# Editing an antibody Fv against V-type ATP synthase subunit F

An arginine with methionines for neighbors stands out from a helix of the target, subunit F of the V-type ATP synthase from Candidatus Thermoplasmatota. The site runs along this helix and onto an adjoining strand and loops. Every structure and binding outcome here is computed, not measured.

Target: MREMKVVAYGSRSFLSLMSSLGVEVLIEEGSTSALEDALKGDVGIVLVEEGLEGDVKVKRRRGEIYPIVLRIPRPGVVDEGEVKRYYTLMVRRMLGYAMRL

Starting Fv: VH: QVQLVQSGSELKKPGASVRISCKASGYNFKRYFLNWVRQAPGQGLEWMGWIMPLNDIPTYAQAFTGRFVFSLDTSVNTAYLQINSLEAGDTAVYYCARDLTPYSYQMGYWGQGTLVTVSS VL: QSALTQPPSASGSPGQSVTISCTGTSSYMGDPELLSWYQQHPGSAPKLIIYEASKRPSGVPDRFSGSKSGNTASLTVSGLQAEDEADYYCSSSDDYGIGVFGGGTKLTVL

Predicted complex (target, then binder):
């Protein structure tokens, strides 16, 4: 069984919520060298906030399925108290998917 | 107004393939999980899996890995279910269903269903 | 064999209350936020009538109510009417995002 890390990439507010969900590797948007450095480890999943400026490029060797890049849609119009609930449920479903690969 | 409109009924022979479409309107197609649900004649509902359009990533229930393929065309807000190597046991009504909210497993909006009949 | 167990049938007379149970393992029943109920009339698509264990979508009469205690969810239909005759399904997902339906309960209005 291979143990792989989860990396989150996005705005400070997105990362704060990912941290509260137990994501340990948090890369602020625009820090592409930090993202590249983080990806040198054994990374299974990259959670990317939707709507960031610029493309997020995650390199994979040919034939490999990891890391899985999962774009997380912004919640849209919800009360601030519901934002954590939104991300908690969304990320849980997507991590469940990635863990089954 | 959220709508999911599915393609019409199909009559197929064993070994053939079928592709069912589910055209979505009235909401942001990329932001909601879309489920596929099967109901064989006289039987209950069976969750087949879901696809998240933003990521184009399908998830299948165990029984539906292999011959069943979820796909999308986001340019026309349409999801597809393809069933390959059809068997008589695939005879059923197939539904697409959108979750009520972007983040919960609670199928709030349903297509009208597509009957697939597999007969020799 | 579904991971969620429902009685295959239930019945009541007009005006009475009927309760339909749905029992599963803690992995499916532990988070009420993922627990829902669907009504299906013959020839029609299912309709969501209870979400998050106890909430009603807009347009669902308040005589439909849901609750959960331990590993058992309950759908109660009070003030039973002829149009409530239908199949009813509970549904939930596990910790890994895999959904499931109960086997269904045929509700007959006598």
């Amino acid at each position: 069984m291979r143990e792989m890390k989860v990396v989150a990439y996005g705005s400070r507010s997105f990362l704060s919520l990912m941290s509260s969900l137990g994501v340990e590797v948090l890369i602020e948007e625009g820090s592409t060298s930090a993202l590249e450095d983080a990806l040198k480890g054994d990374v299974g999943i990259v959670l990317v906030e939707e709507g960031l400026e610029g493309d997020v490029k995650v390199k994979r060797r040919r034939g490999e399925i990891y890391p899985i890049v999962l774009r997380i849609p912004r919640p849209g119009v919800v009360d601030e108290g519901e934002v954590k609930r939104y991300y908690t449920l969304m990320v849980r479903r997507m991590l469940g998917y990635a863990m089954r690969l | 107004q959220v709508q999911l409109v599915q393609s019409g009924s199909e009559l197929k022979k064993p070994g053939a393939s079928v592709r069912i479409s589910c055209k979505a309107s009235g909401y942001n197609f990329k932001r909601y999980f879309l489920n596929w649900v099967r109901q064989a004649p006289g039987q209950g509902l069976e969750w087949m899996g879901w696809i998240m359009p933003l990521n184009d990533i399908p998830t299948y229930a165990q029984a539906f890995t292999g011959r069943f393929v979820f796909s999308l065309d986001t340019s026309v807000n349409t999801a597809y279910l393809q069933i390959n190597s059809l068997e008589a046991g695939d005879t059923a009504v197939y539904y697409c269903a959108r979750d009520l909210t972007p983040y919960s497993y609670q199928m709030g909006y349903w297509g009208q269903g597509t009957l697939v009949t597999v007969s020799s | 064999q579904s991971a969620l167990t429902q009685p295959p049938s239930a019945s009541g007379s007009p005006g009475q209350s009927v309760t339909i149970s749905c029992t599963g393992t803690s992995s499916y029943m532990g988070d009420p936020e993922l627990l829902s109920w669907y009504q299906q009339h013959p020839g029609s698509a299912p309709k969501l009538i209870i979400y998050e264990a106890s909430k009603r979508p807009s347009g669902v009469p308040d005589r439909f109510s849901g609750s959960k205690s331990g590993n058992t969810a309950s759908l109660t239909v009070s003030g039973l009417q002829a149009e409530d005759e239908a199949d009813y399904y509970c549904s939930s997902s596990d910790d890994y995002g895999i959904g499931v339906f109960g086997g269904g309960t045929k509700l007959t209005v006598l």

That arginine is R93. Binder residues are marked heavy or light and numbered sequentially along each chain; unmarked residues belong to the target. The starting Fv is the first running best.

## Heavy Y103L

The heavy Y103L mutant is predicted to bind about as well as the running best, and is not kept. In CDR-H3, the tyrosine hydrogen-bonds to R85 and lies against R85, Y86 and L89. Leucine gives up that bond and rests on E82, R85 and Y86. Meanwhile heavy Y105 takes up L89 and the heavy L54 backbone bonds to R71, which may offset the loss.

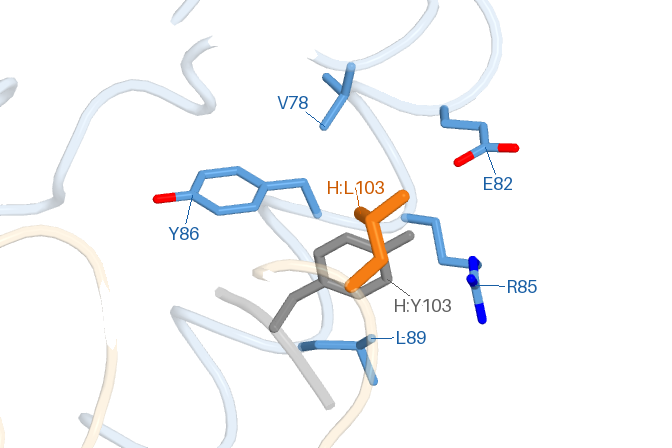
Heavy Y103L near target E82, R85, Y86 and L89, with the old binder laid onto the new pose, the old side chain gray, the new orange and the target blue. Dashes in these pictures mark polar contacts in a single prediction; the text follows the consensus of the predictions, so the two can differ.

## Heavy R31G + G108A

Heavy R31G + G108A is modelled as a looser binder than the running best. Heavy R31, in CDR-H1, hydrogen-bonds to the R74 backbone, while heavy G108 in CDR-H3 has no consistent contact. The mutant has no reliable pose. Glycine cannot replace the arginine's reach, but either edit could be responsible.

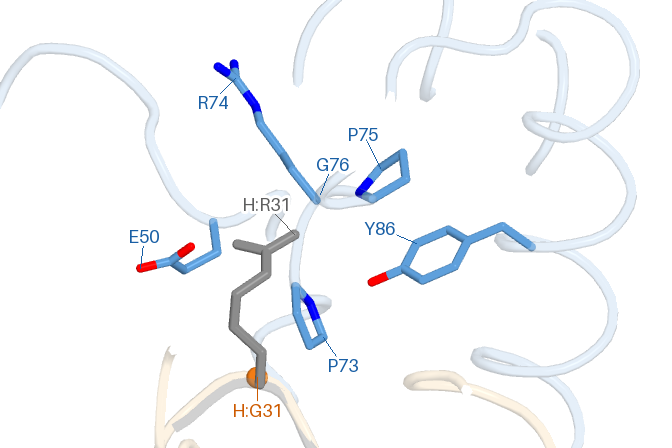
Heavy R31G beside target E50, P73 and R74.

## Heavy R31N

With heavy R31N, the Fv is expected to bind less tightly. The arginine's bond to the R74 backbone gives way to an uncertain pose. Asparagine can also donate hydrogen bonds, so length or positive charge is probably what it lacks, as does glycine.

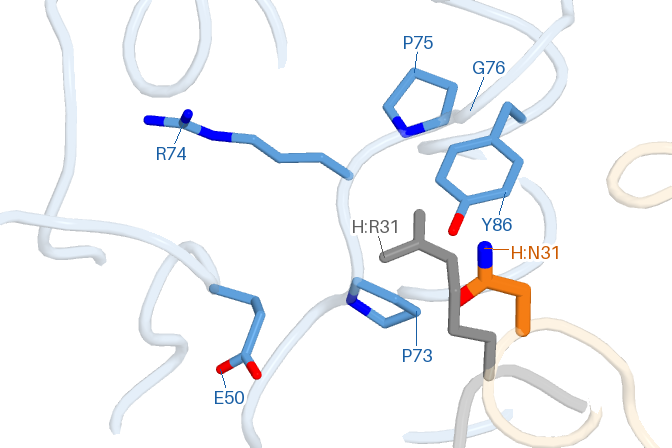
Heavy R31N beside target E50, P73 and R74.

## Heavy D99Y

Swapping in heavy D99Y is predicted to leave a weaker binder. This CDR-H3 aspartate forms a salt bridge with R93, and with tyrosine the complex cannot be placed confidently. A bulky, neutral ring presumably makes a poor substitute for the arginine's counter-charge.

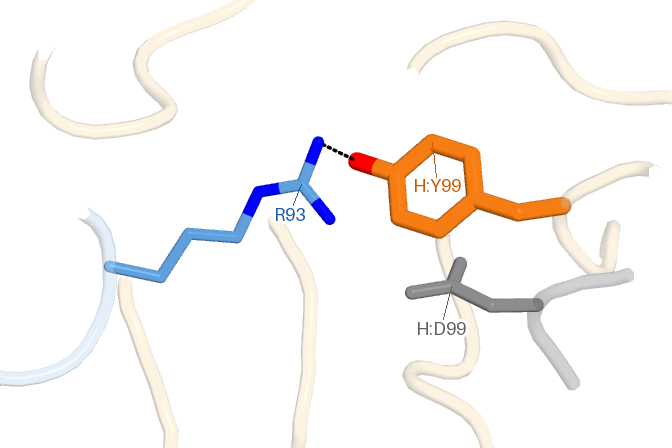
Heavy D99Y with target R93.

## Heavy F33K

Heavy F33K yields a modelled grip less firm than that of the running best. The CDR-H1 phenylalanine lies against M90 and R93; the lysine mutant finds no convincing pose. Trading a nonpolar ring for a positive charge beside R93 is a plausible cause.

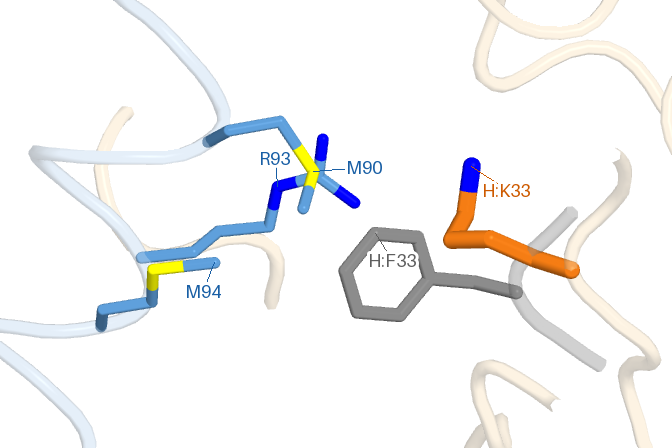
Heavy F33K near target M90, R93 and M94.

## Heavy D99P

Heavy D99P is predicted to lower affinity. The aspartate's pairing with R93 is again removed, and no dependable pose emerges. Proline may also distort the loop, but the explanation it shares with tyrosine is the missing negative charge.

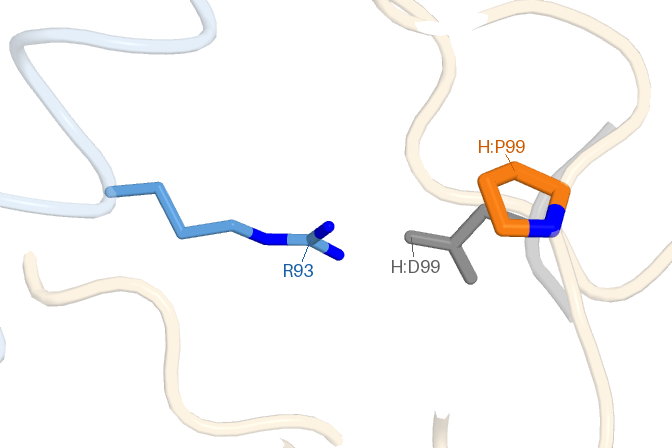
Heavy D99P with target R93.

## Heavy N55F

The heavy N55F mutant is predicted to bind less avidly than the running best. In CDR-H2, the asparagine touches L70 and R71 and hydrogen-bonds to the R71 backbone. With phenylalanine, the binding mode is unresolved. Exposed strand backbone probably favors a small polar partner over a ring that cannot make that bond.

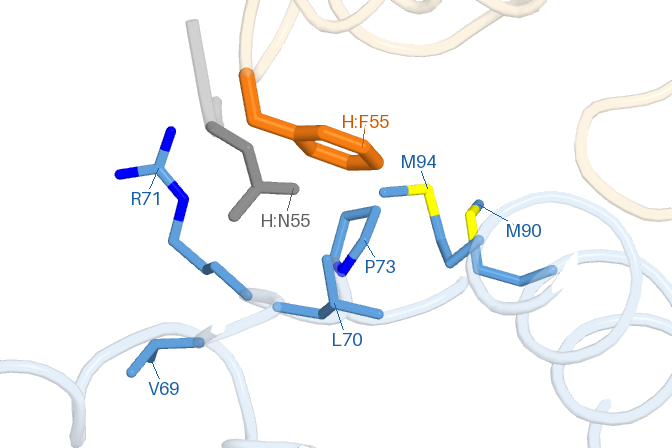
Heavy N55F near target L70, R71 and P73.

## Heavy F33L + light D94N

Heavy F33L + light D94N is computed to be a looser binder than the running best. Leucine shrinks the side chain lying on M90 and R93, and asparagine neutralizes the CDR-L3 aspartate paired with R100. No trustworthy pose results, and the two effects cannot be separated.

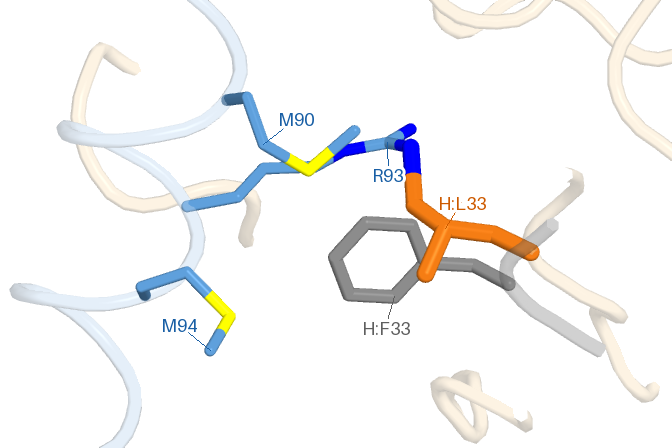
Heavy F33L near target M90, R93 and M94.

## Heavy L54Y

With heavy L54Y, the Fv is expected to bind far more tightly, and this becomes the running best. Both side chains at this CDR-H2 position rest on E50, R71 and P73, so the list of partners does not explain the gain. A broad ring with a polar tip may simply fit this partly charged surface better.

The wider interface shifts too. Heavy Y103 gains V78, E82 and a bond from its backbone to R85. Heavy R31 releases R74, heavy M52 draws back from P73, and heavy N55 leaves L70.

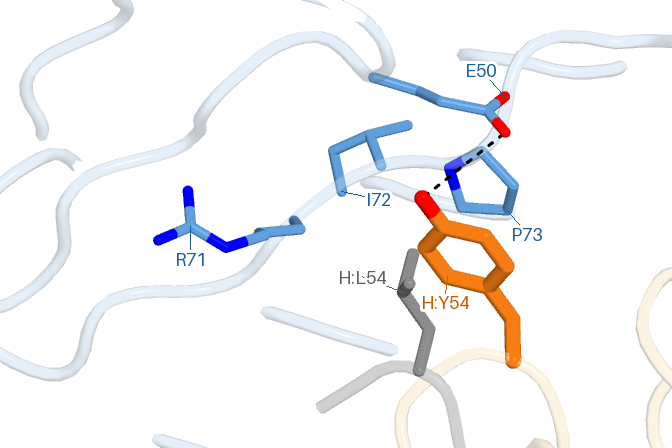
Heavy L54Y with target E50, R71 and P73.

## Heavy R31I + F33T

Swapping in heavy R31I + F33T is predicted to leave a much weaker binder. In the running best, heavy R31 now pairs with E50 and touches P73, while heavy F33 covers L89, M90, R93 and M94. The mutant cannot be positioned with confidence. It loses both a charge and a ring, so neither edit can be singled out.

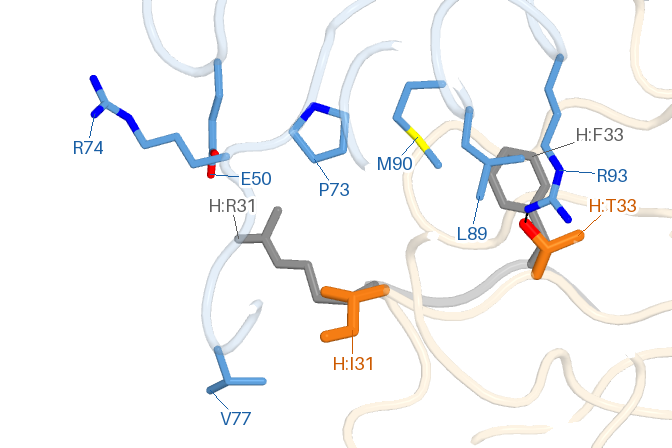
Heavy R31I + F33T near target E50, P73, L89, M90 and R93.

## Heavy F33D

Heavy F33D yields a far weaker predicted grip than the running best. Aspartate makes a salt bridge with R93 but surrenders the ring's packing across L89, M90, R93 and M94. Heavy M52 picks up M94, and heavy Y103 trades V78 and E82 for M90 and R93. The backbone of heavy Y60 loses its bond to R100. The new charge pair apparently cannot pay for the lost nonpolar cover, and every replacement tried here lacks the ring.

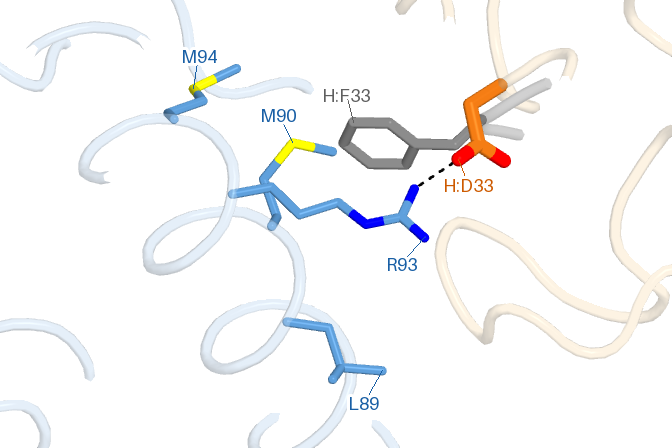
Heavy F33D with target L89, M90, R93 and M94.

## Heavy M52F

Heavy M52F is predicted to raise affinity greatly, and joins heavy L54Y in the running best. The CDR-H2 methionine only grazes P73 and M90, whereas phenylalanine sits against both, probably filling a nonpolar gap. Heavy I57 also gains M94 and heavy Y103 hydrogen-bonds to E82, although the bond from heavy Y60 to R100 is lost.

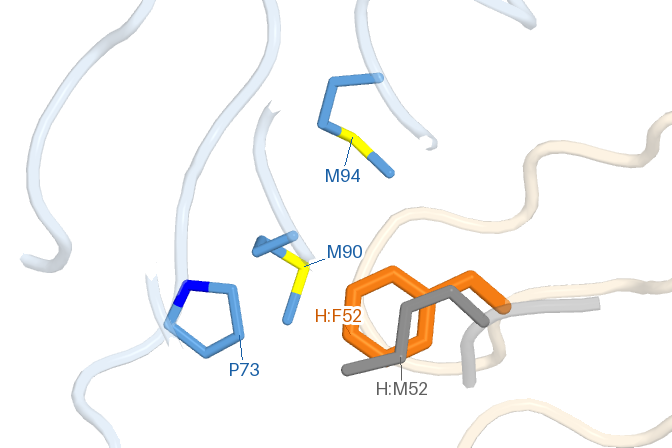
Heavy M52F with target P73, M90 and M94.

## Light E33Y

The light E33Y mutant is expected to bind about as well as the running best, and is set aside. Glutamate and tyrosine at this CDR-L1 position both lean on R85. The salt bridge from light E52 to R85 disappears, as does the bond from heavy Y103 to E82. A ring against the arginine may compensate, though the contacts leave this unclear.

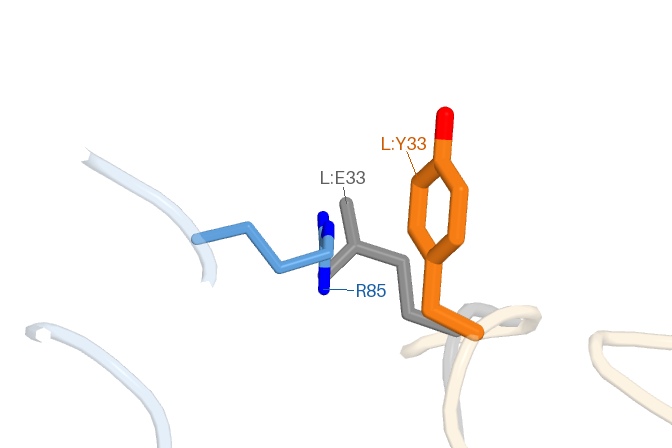
Light E33Y with target R85.

## Heavy I57F

Heavy I57F is indistinguishable in predicted binding from the running best, which stays unchanged. The CDR-H2 isoleucine lies on M94 and Y97; phenylalanine keeps these and reaches L70, while heavy Y103 loses V78. Isoleucine seems to cover this patch adequately already.

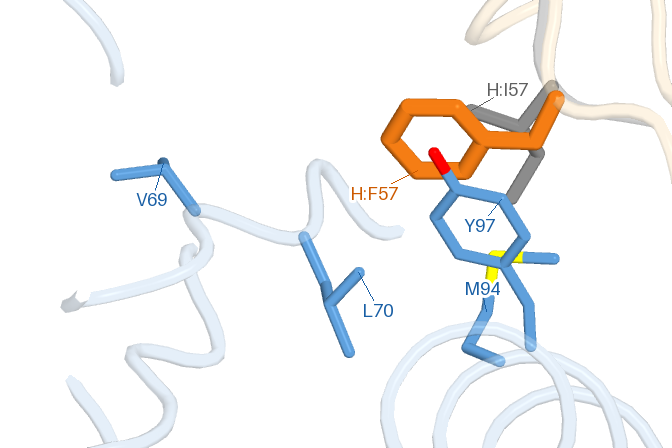
Heavy I57F with target L70, M94 and Y97.

## Heavy P58S + light L34F

With heavy P58S + light L34F, the Fv is expected to bind more tightly, and both edits are kept. At heavy position 58 in CDR-H2, proline and serine alike merely brush Y97. In CDR-L1, the leucine is only just within reach of L89 and R92, while phenylalanine settles onto L89. Heavy Y103 loses V78, and light D31 its salt bridge with R92. The added packing is a plausible source of the gain, but serine could alter its loop, and neither edit is tested alone.

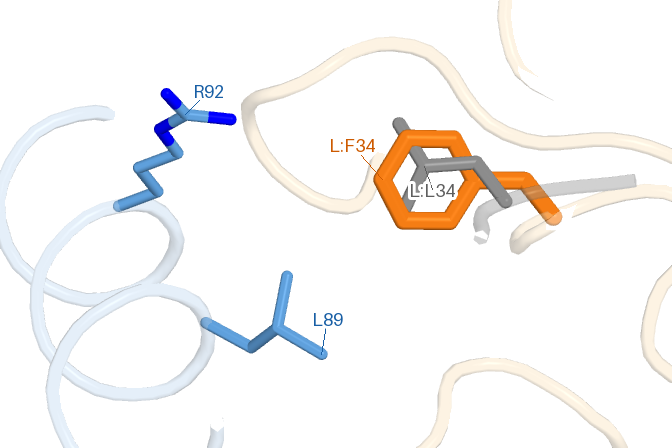
Light L34F with target L89 and R92.

## Heavy M52F + L54Y + P58S + light L34F

The best design overall carries these four edits. It has a confidently modelled interface and is predicted to bind far better than the starting Fv.

Final Fv: VH: QVQLVQSGSELKKPGASVRISCKASGYNFKRYFLNWVRQAPGQGLEWMGWIFPYNDISTYAQAFTGRFVFSLDTSVNTAYLQINSLEAGDTAVYYCARDLTPYSYQMGYWGQGTLVTVSS VL: QSALTQPPSASGSPGQSVTISCTGTSSYMGDPEFLSWYQQHPGSAPKLIIYEASKRPSGVPDRFSGSKSGNTASLTVSGLQAEDEADYYCSSSDDYGIGVFGGGTKLTVL

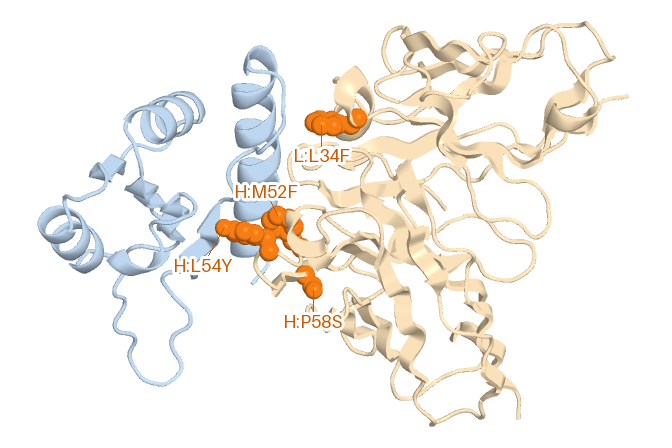
The final complex, with the target pale blue, the binder pale orange and the side chains that differ from the start as orange spheres.

## What this target wants

The predictions favor aromatic cover for the target's nonpolar surface: heavy F33 on M90, R93 and M94, heavy F52 on P73, M90 and M94, and heavy Y54 over E50, R71 and P73. Light F34 on L89 fits this pattern, though its support is shared with heavy S58.

They also favor specific polar partners: acidic heavy D99 for R93, long, basic heavy R31 for E50, and small, polar heavy N55 for the R71 backbone. In the final model, light E33 and light E52 pair with R85 and light D95 with R92, while light Y96 and light I98 cover the helix around G96, M99 and R100.

Heavy 57, heavy 103 and light 33 tolerate the substitutions tried, without predicted gain. The changes to avoid, on these predictions, are removing the ring at heavy 33, even for a salt bridge, neutralizing heavy 99, shortening heavy R31, and putting a bulky nonpolar ring at heavy 55.